# A nanobody against the acidic face of Imm1

A surface that mixes carboxylates with exposed nonpolar groups poses a double problem: a binder must cover the nonpolar area while compensating any charges that it separates from water. The immunity protein Imm1, from Pseudomonadota, presented such a site, with aromatic, aliphatic and small polar side chains on its strands and many acidic residues in and around the adjoining loops. All binding outcomes and structures described here came from computation, not from measurement.

Target sequence: MYADDFDGENDVANLDELIEFLDRRPAFNANNFTLTFEEDGFPQLNIFLKNEIAVVYYMDAGENFVSRGKSQEDAVETFYENKLGGEVKLAKSCVVGKDEAIEAAKQFFSTKKRPDVLSWDEL

Starting nanobody sequence: QLQLVESGGGLVQAGGSMRLSCAASRNINRLVVGWHRQAPGKQRELVAKILVLIKDYADSVKGRFTISRDNTKNTVYLQMNSLKVEDTAVYYCAAYVKKDERWYWGQGTQVTVSS

Residues were numbered sequentially along each chain, without an antibody numbering scheme. Each design was made from, and compared with, the best one so far, called the working design. Substitutions were carried forward only where stated.

## 1. K49E, L53I and Y96F

In the starting nanobody, CDR2 Lys49 formed a salt bridge with target Glu81, CDR2 Leu53 lay against target Met59 and Asn64, and CDR3 Tyr96 rested on target Asn82 and Leu84. With all three replaced, predicted binding was weaker.

No reliable pose emerged. Repulsion between the new Glu49 and target Glu81 was a plausible cause, although the substitutions could not be judged separately.

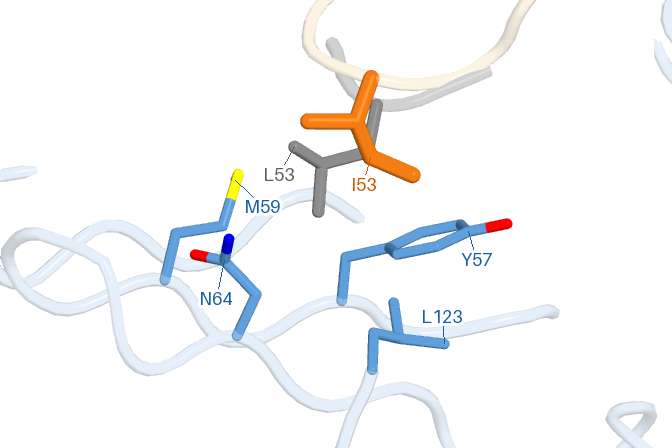
L53I overlaid on the earlier pose, with the old side chain gray, the new one orange, and target Tyr57, Met59, Asn64 and Leu123 blue. Only one of the repeated predictions is pictured each time, with dashes for its possible hydrogen bonds; the text counts only contacts that most of the models share.

## 2. R30Q, V32I and K98E

This design altered CDR1 Arg30, which paired with target Glu9 and touched Thr34; CDR1 Val32, which met target Glu81; and CDR3 Lys98, which paired with target Asp4. The predicted effect was strongly negative.

The complex could not be modelled with confidence. Removing two positive charges and adding a negative one probably suited this acidic surface poorly.

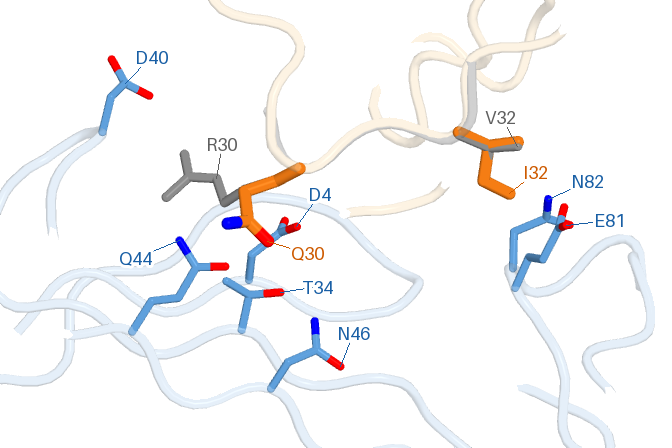
R30Q and V32I overlaid on the earlier pose, near target Asp4, Thr34, Asp40 and Glu81.

## 3. Y96F

Tyr96 of CDR3, lying against the target's loop residues Asn82 and Leu84, lost its hydroxyl group. Predicted binding was stronger, and Y96F entered the working design.

Phe96 kept the same partners, suggesting that the ring supplied the useful contact and that the hydroxyl carried a desolvation cost. The result also pointed to K49E, L53I or both as the liability in design 1.

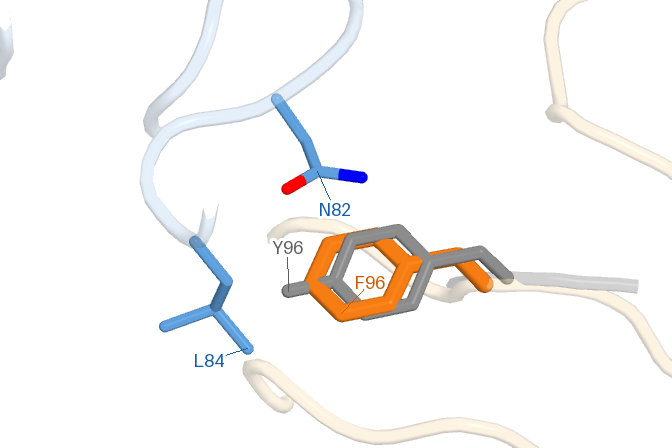
Y96F beside target Asn82 and Leu84.

## 4. R30Y

Tyrosine replaced CDR1 Arg30, which now touched target Tyr2 and Thr34 while forming a salt bridge with Glu9. The substitution was predicted to be harmless but no improvement, so arginine stayed.

Tyr30 lay across target Tyr2, Thr34, Gly41 and Gln44. This broader contact may have offset the loss of both the salt bridge and a hydrogen bond from binder Asn27 to target Asp40.

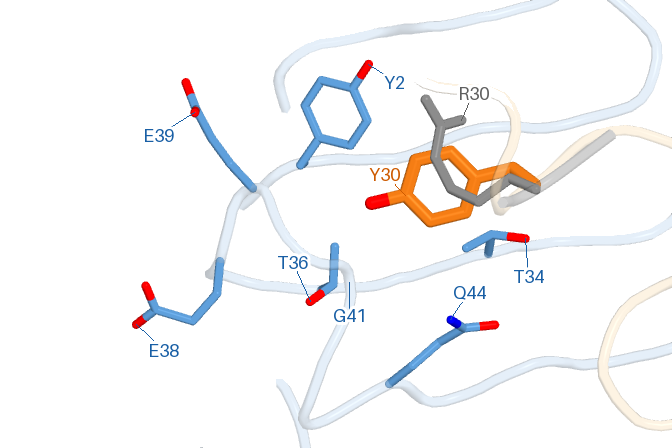
R30Y among target Tyr2, Thr34, Gly41 and Gln44.

## 5. K98R

CDR3 Lys98, the salt-bridge partner of target Asp4, became arginine. The predicted effect was positive, and K98R was carried forward.

In place of that bridge, Arg98 lay against target Phe6 and Asn32, hydrogen bonding to the Asn32 side chain and the backbones of Asn32 and Glu81. Since the charge was unchanged, the gain probably came from the flat guanidinium group, which can donate hydrogen bonds over a wider span than lysine's amine.

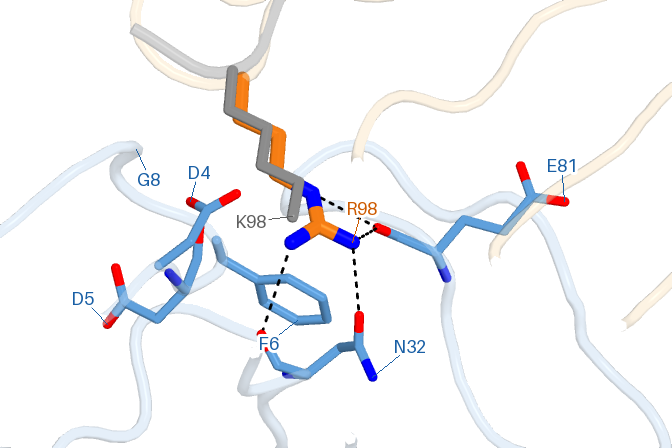
K98R with target Asp4, Phe6, Asn32 and Glu81.

## 6. I54M

Methionine was substituted for CDR2 Ile54, which sat in a hydrophobic patch formed by target Phe48, Tyr57, Val88 and Leu90. Predicted binding became weaker.

Met54 retained target Val88 and Leu90 but lost the aromatic residues. The branched isoleucine apparently filled this patch better than a flexible, unbranched chain.

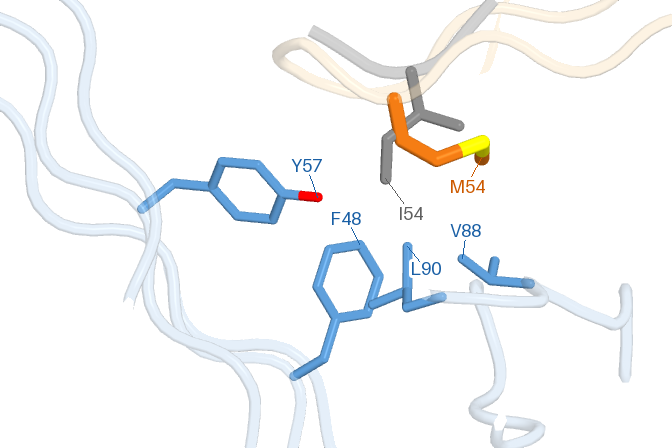
I54M against target Phe48, Tyr57, Val88 and Leu90.

## 7. R30S

In the working design, CDR1 Arg30 now formed salt bridges with target Asp4, Glu9 and Asp40 and touched Thr34. Shortening it to serine left predicted binding about the same, and the change was not kept.

Ser30 hydrogen bonded to target Asp4 and still met Thr34, while binder Val52 gained contact with target Phe48 and Tyr57. The salt bridges may have been worth little overall, as is common where water competes for the charges.

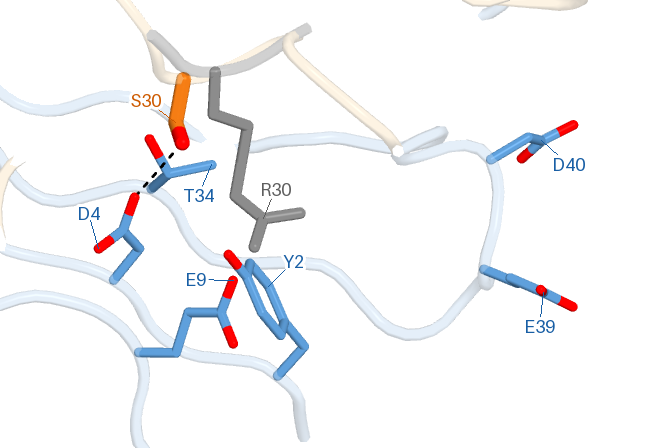
R30S near target Asp4, Glu9, Thr34 and Asp40.

## 8. N27Y, I54L and R98L

One residue changed in each CDR. Binder Asn27 had hydrogen bonded to target Asp40, Ile54 had filled the hydrophobic patch, and Arg98 had engaged target Phe6, Asn32 and Glu81. The combination was predicted to be very harmful.

No dependable pose was obtained. Leucine could not reproduce the side-chain hydrogen bonds of Arg98, a likely cost, but the other substitutions may also have contributed.

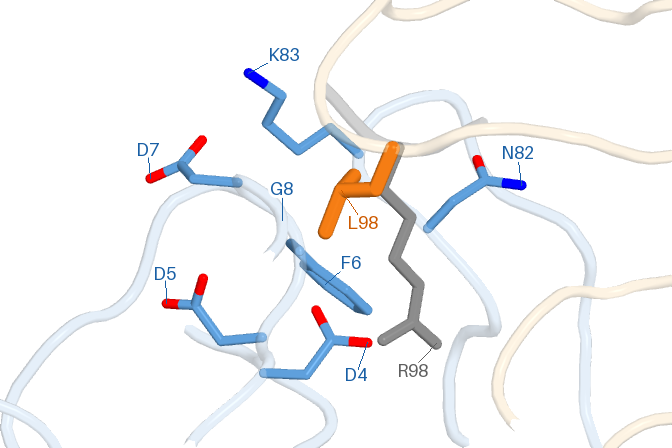
R98L overlaid on the earlier pose, near target Asp4, Phe6, Asp7 and Asn82.

## 9. K49N

CDR2 Lys49, paired with target Glu81, was exchanged for the shorter, neutral asparagine. The predicted effect was negative.

Asn49 made no persistent contact with the target. Unlike the salt bridges at binder position 30, this ion pair appeared to make a contribution that was hard to replace.

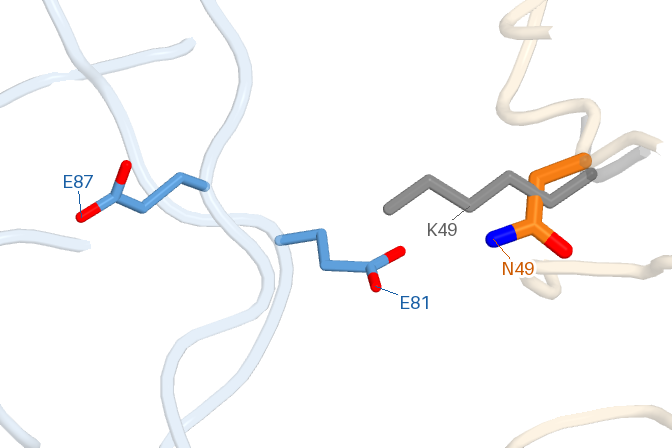
K49N near target Glu81 and Glu87.

## 10. F96H

Histidine took the place of CDR3 Phe96, whose ring rested on target Asn82 and Leu84. Predicted binding was much weaker.

His96 touched target Asn82 but no longer Leu84. Together with the preference for phenylalanine over tyrosine, this suggested that the leucine was best covered by a wholly nonpolar ring.

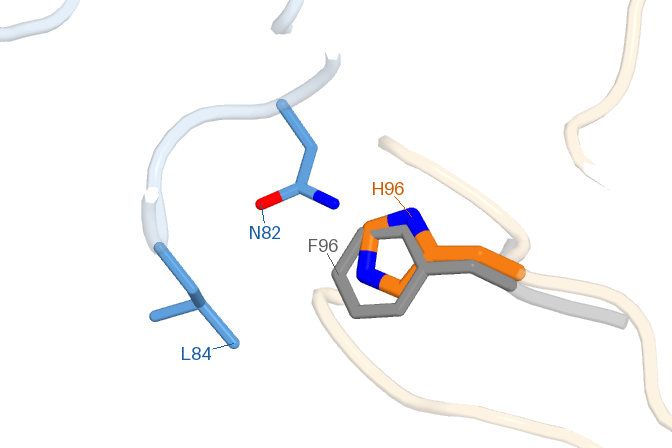
F96H beside target Asn82 and Leu84.

## 11. L51N

CDR2 Leu51, in contact with target Phe48 and Glu81, became asparagine, which is similar in size but polar. The substitution was predicted to be harmful.

Asn51 hydrogen bonded to target Glu81 but left Phe48. Binder Asn29 also gained a hydrogen bond to the backbone of target Asp40, and binder Arg98 reached target Asp5. These additions apparently did not repay the lost hydrophobic contact.

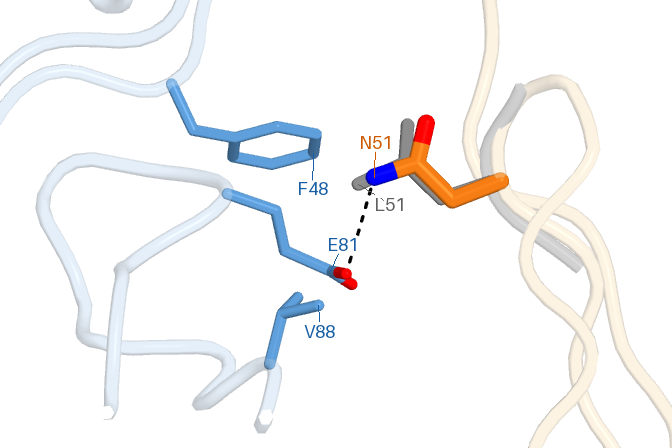
L51N with target Phe48, Glu81 and Val88.

## 12. R30Y

Tyrosine was tried again in CDR1, this time with binder Arg98 present and Arg30 contacting target Asp4, Glu9, Asp40 and Thr34. The predicted effect was neutral, and the working design stood.

Tyr30 again covered target Tyr2, Thr34, Gly41 and Gln44. Elsewhere, binder Arg98 paired with target Asp4, Leu53 reached target Tyr57, and Asn27 hydrogen bonded to the backbone of target Glu39. Gains and losses seemed to balance.

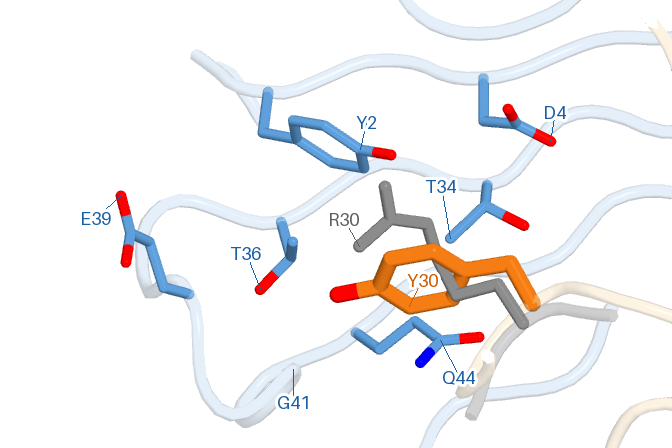
R30Y near target Tyr2, Asp4, Thr34, Gly41 and Gln44.

## 13. R30M

The same Arg30, with its acidic partners and its contact with target Thr34, was next changed to methionine. This gave weaker predicted binding.

Met30 touched target Tyr2 and Thr34. Binder Asn27 and Asn29 gained hydrogen bonds to the backbones of target Glu39 and Asp40, respectively, and Arg98 paired with target Asp4. The contacts did not explain why methionine fared worse than serine or tyrosine.

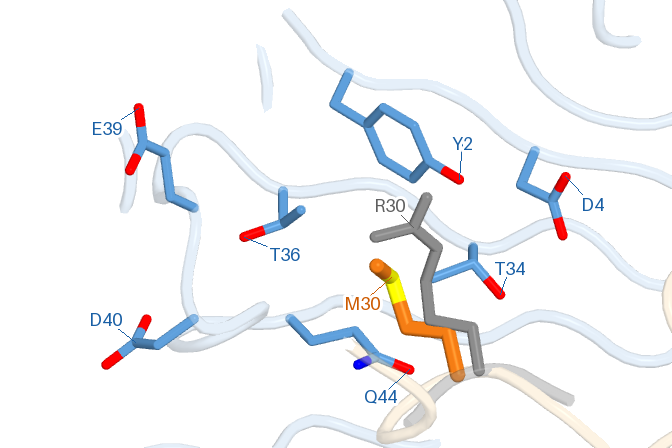
R30M near target Tyr2, Asp4, Thr34 and Asp40.

## 14. R98V

Valine replaced CDR3 Arg98, which had lain against target Phe6 and hydrogen bonded to Asn32 and the Glu81 backbone. The predicted effect was strongly negative.

Val98 touched target Phe6 and Asp7, and the nanobody shifted on the target. The arginine's reach and hydrogen bonds had probably helped to fix the binding orientation.

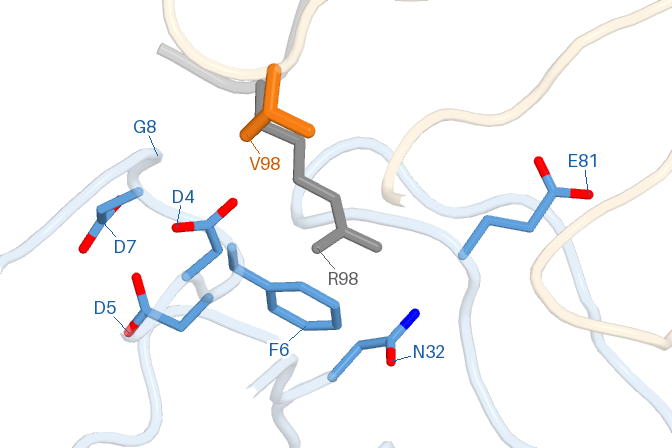
R98V with target Phe6, Asp7, Asn32 and Glu81.

## 15. R30S, I54T and R98Y

This design replaced binder Arg30 among the target's carboxylates, Ile54 in the hydrophobic patch, and Arg98 beside target Phe6 and Asn32. Predicted binding was far weaker.

The nanobody could not be placed reliably. Because R30S alone had been tolerated, the likelier causes were the smaller, polar Thr54, the loss of the guanidinium group at position 98, or both.

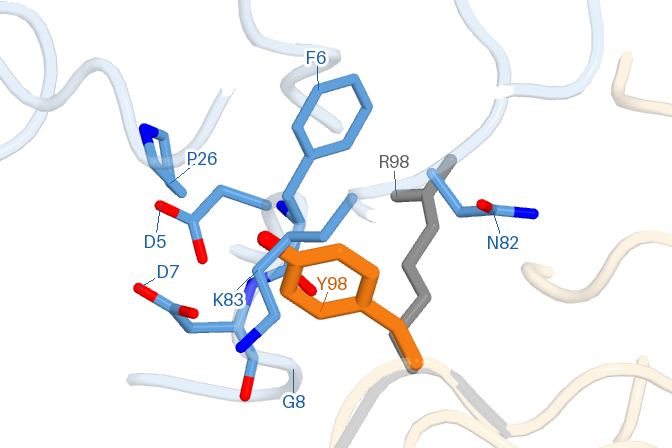
R98Y overlaid on the earlier pose, near target Asp5, Phe6, Asp7 and Asn82.

## 16. N29F, R30V and L51F

In CDR1, Asn29 only grazed target Asp40, while Arg30 held its salt bridges and touched target Thr34. In CDR2, Leu51 met target Phe48 and Glu81. Replacing all three was predicted to be helpful, and this became the working design.

Phe29 spread over target Tyr2, Thr34, Thr36, Asp40 and Gly41, and Val30 lay against target Tyr2, Asp4 and Thr34. Phe51 kept the leucine's partners and added target Asn32. Binder Val52 and Leu53 gained target Phe48 and Tyr57, respectively.

Broader nonpolar coverage probably outweighed the apparent costs: binder Asp56 approached the like charge of target Glu81, and Arg98 lost its hydrogen bond to the target's Asn32 backbone. No single substitution could be credited.

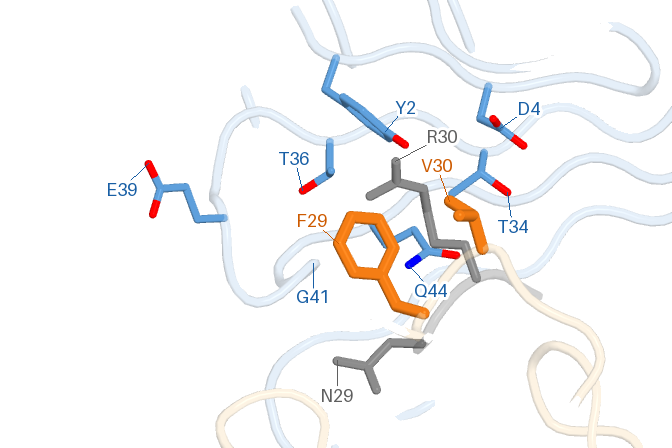
R30V and N29F against target Tyr2, Asp4, Thr34, Thr36 and Gly41.

## 17. K49Y

CDR2 Lys49, still paired with target Glu81, became tyrosine. The substitution was predicted to be very harmful.

Tyr49 only brushed target Glu81, Glu87 and Val88. Binder Arg98 regained its bond to the target's Asn32 backbone, and Asp56 no longer crowded target Glu81, but neither change sufficed. As with asparagine, the missing salt bridge was the likely cause.

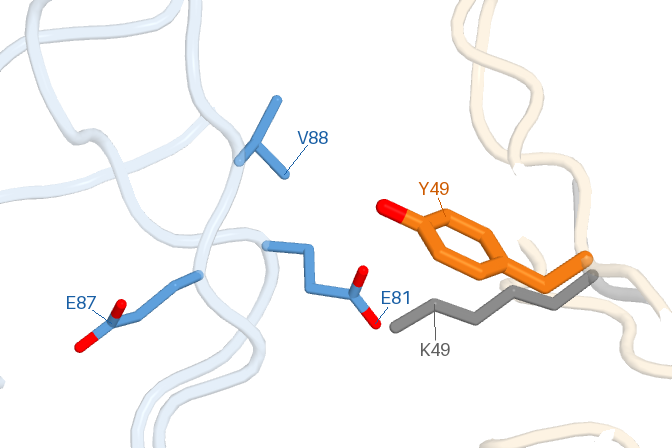
K49Y near target Glu81, Glu87 and Val88.

## 18. F29S

CDR1 Phe29, covering the surface around target Tyr2, Thr34 and Thr36, was reduced to serine. Predicted binding was weaker.

Ser29 made only marginal contact with target Asp40, Gly41 and Gln44, and binder Val30 lost target Tyr2, although Asn27 gained a hydrogen bond to the target's Glu39 backbone. This supported a role for the ring, without showing what the other substitutions in design 16 had contributed.

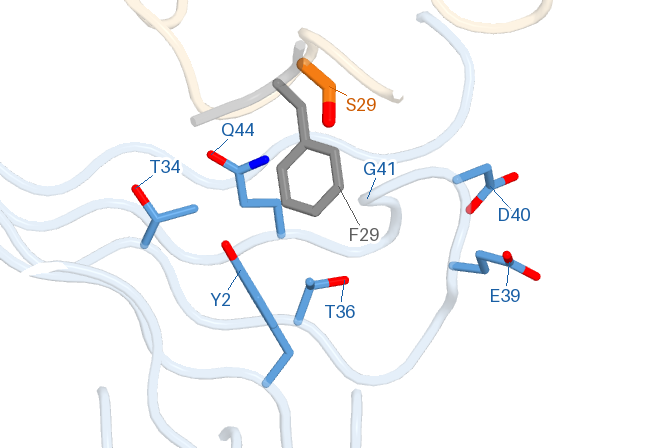
F29S near target Tyr2, Thr34, Thr36, Asp40 and Gly41.

## 19. V52Y

Tyrosine replaced CDR2 Val52, which sat against the target's strand residues Asn46, Phe48 and Met59. The predicted effect was strongly negative.

Tyr52 hydrogen bonded to target Gln44 and touched Asn46 and Tyr57, but left Phe48 and Met59. Binder Phe29 and Arg98 also lost close packing with target Asp40 and Asn32, respectively. The ring was probably too large for the valine's place and disturbed the wider fit.

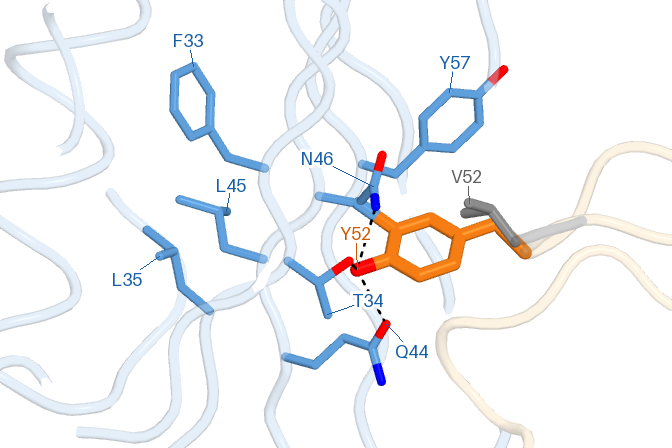
V52Y among target Thr34, Gln44, Asn46 and Tyr57.

## What the predictions favored at this site

Design 16 was the best overall. It carried N29F, R30V, L51F, Y96F and K98R, its interface was modelled with confidence, and its predicted binding was far stronger than that of the starting nanobody.

Final nanobody sequence: QLQLVESGGGLVQAGGSMRLSCAASRNIFVLVVGWHRQAPGKQRELVAKIFVLIKDYADSVKGRFTISRDNTKNTVYLQMNSLKVEDTAVYYCAAFVRKDERWYWGQGTQVTVSS

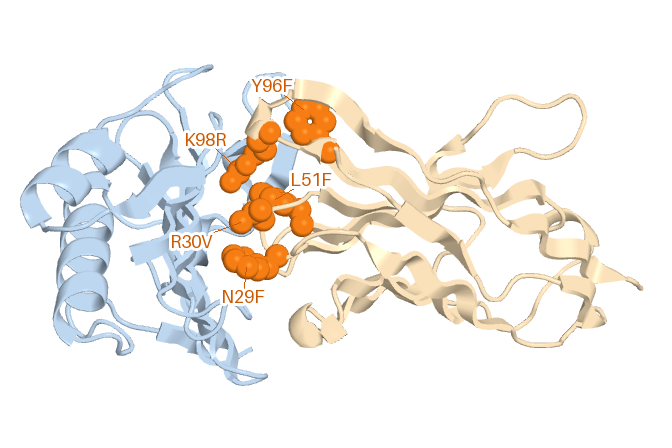
The final complex, with Imm1 pale blue, the nanobody pale orange, and side chains that differ from the start as orange spheres.

The predictions favored positive charge at particular binder positions. Lys49 paired with target Glu81, while Arg98, in the final model, combined a salt bridge to target Asp4 with hydrogen bonds to Asn32 and the backbones of Asp5 and Glu81. Position 30 needed no charge: it tolerated serine and tyrosine and held valine in the best design, although methionine was disfavored. The ion pairs of binder Arg26 with target Glu9 and binder Glu101 with target Lys83 were never tested.

Elsewhere, the predictions favored nonpolar side chains of matching shape. Phenylalanine suited binder position 29, over target Tyr2 and the nearby threonines, and position 96, against target Leu84. Around target Phe48 and Tyr57, the preferred arrangement was a hydrophobic residue at binder position 51, a compact valine at 52 and a branched isoleucine at 54.

The changes to avoid, on these predictions, were removing the charge at 49, giving up arginine at 98, placing polar groups at 29, 51 or 96, and putting a bulky ring at 52. A new hydrogen bond at 51 or 52 did not make up for lost nonpolar contact, even on so acidic a target.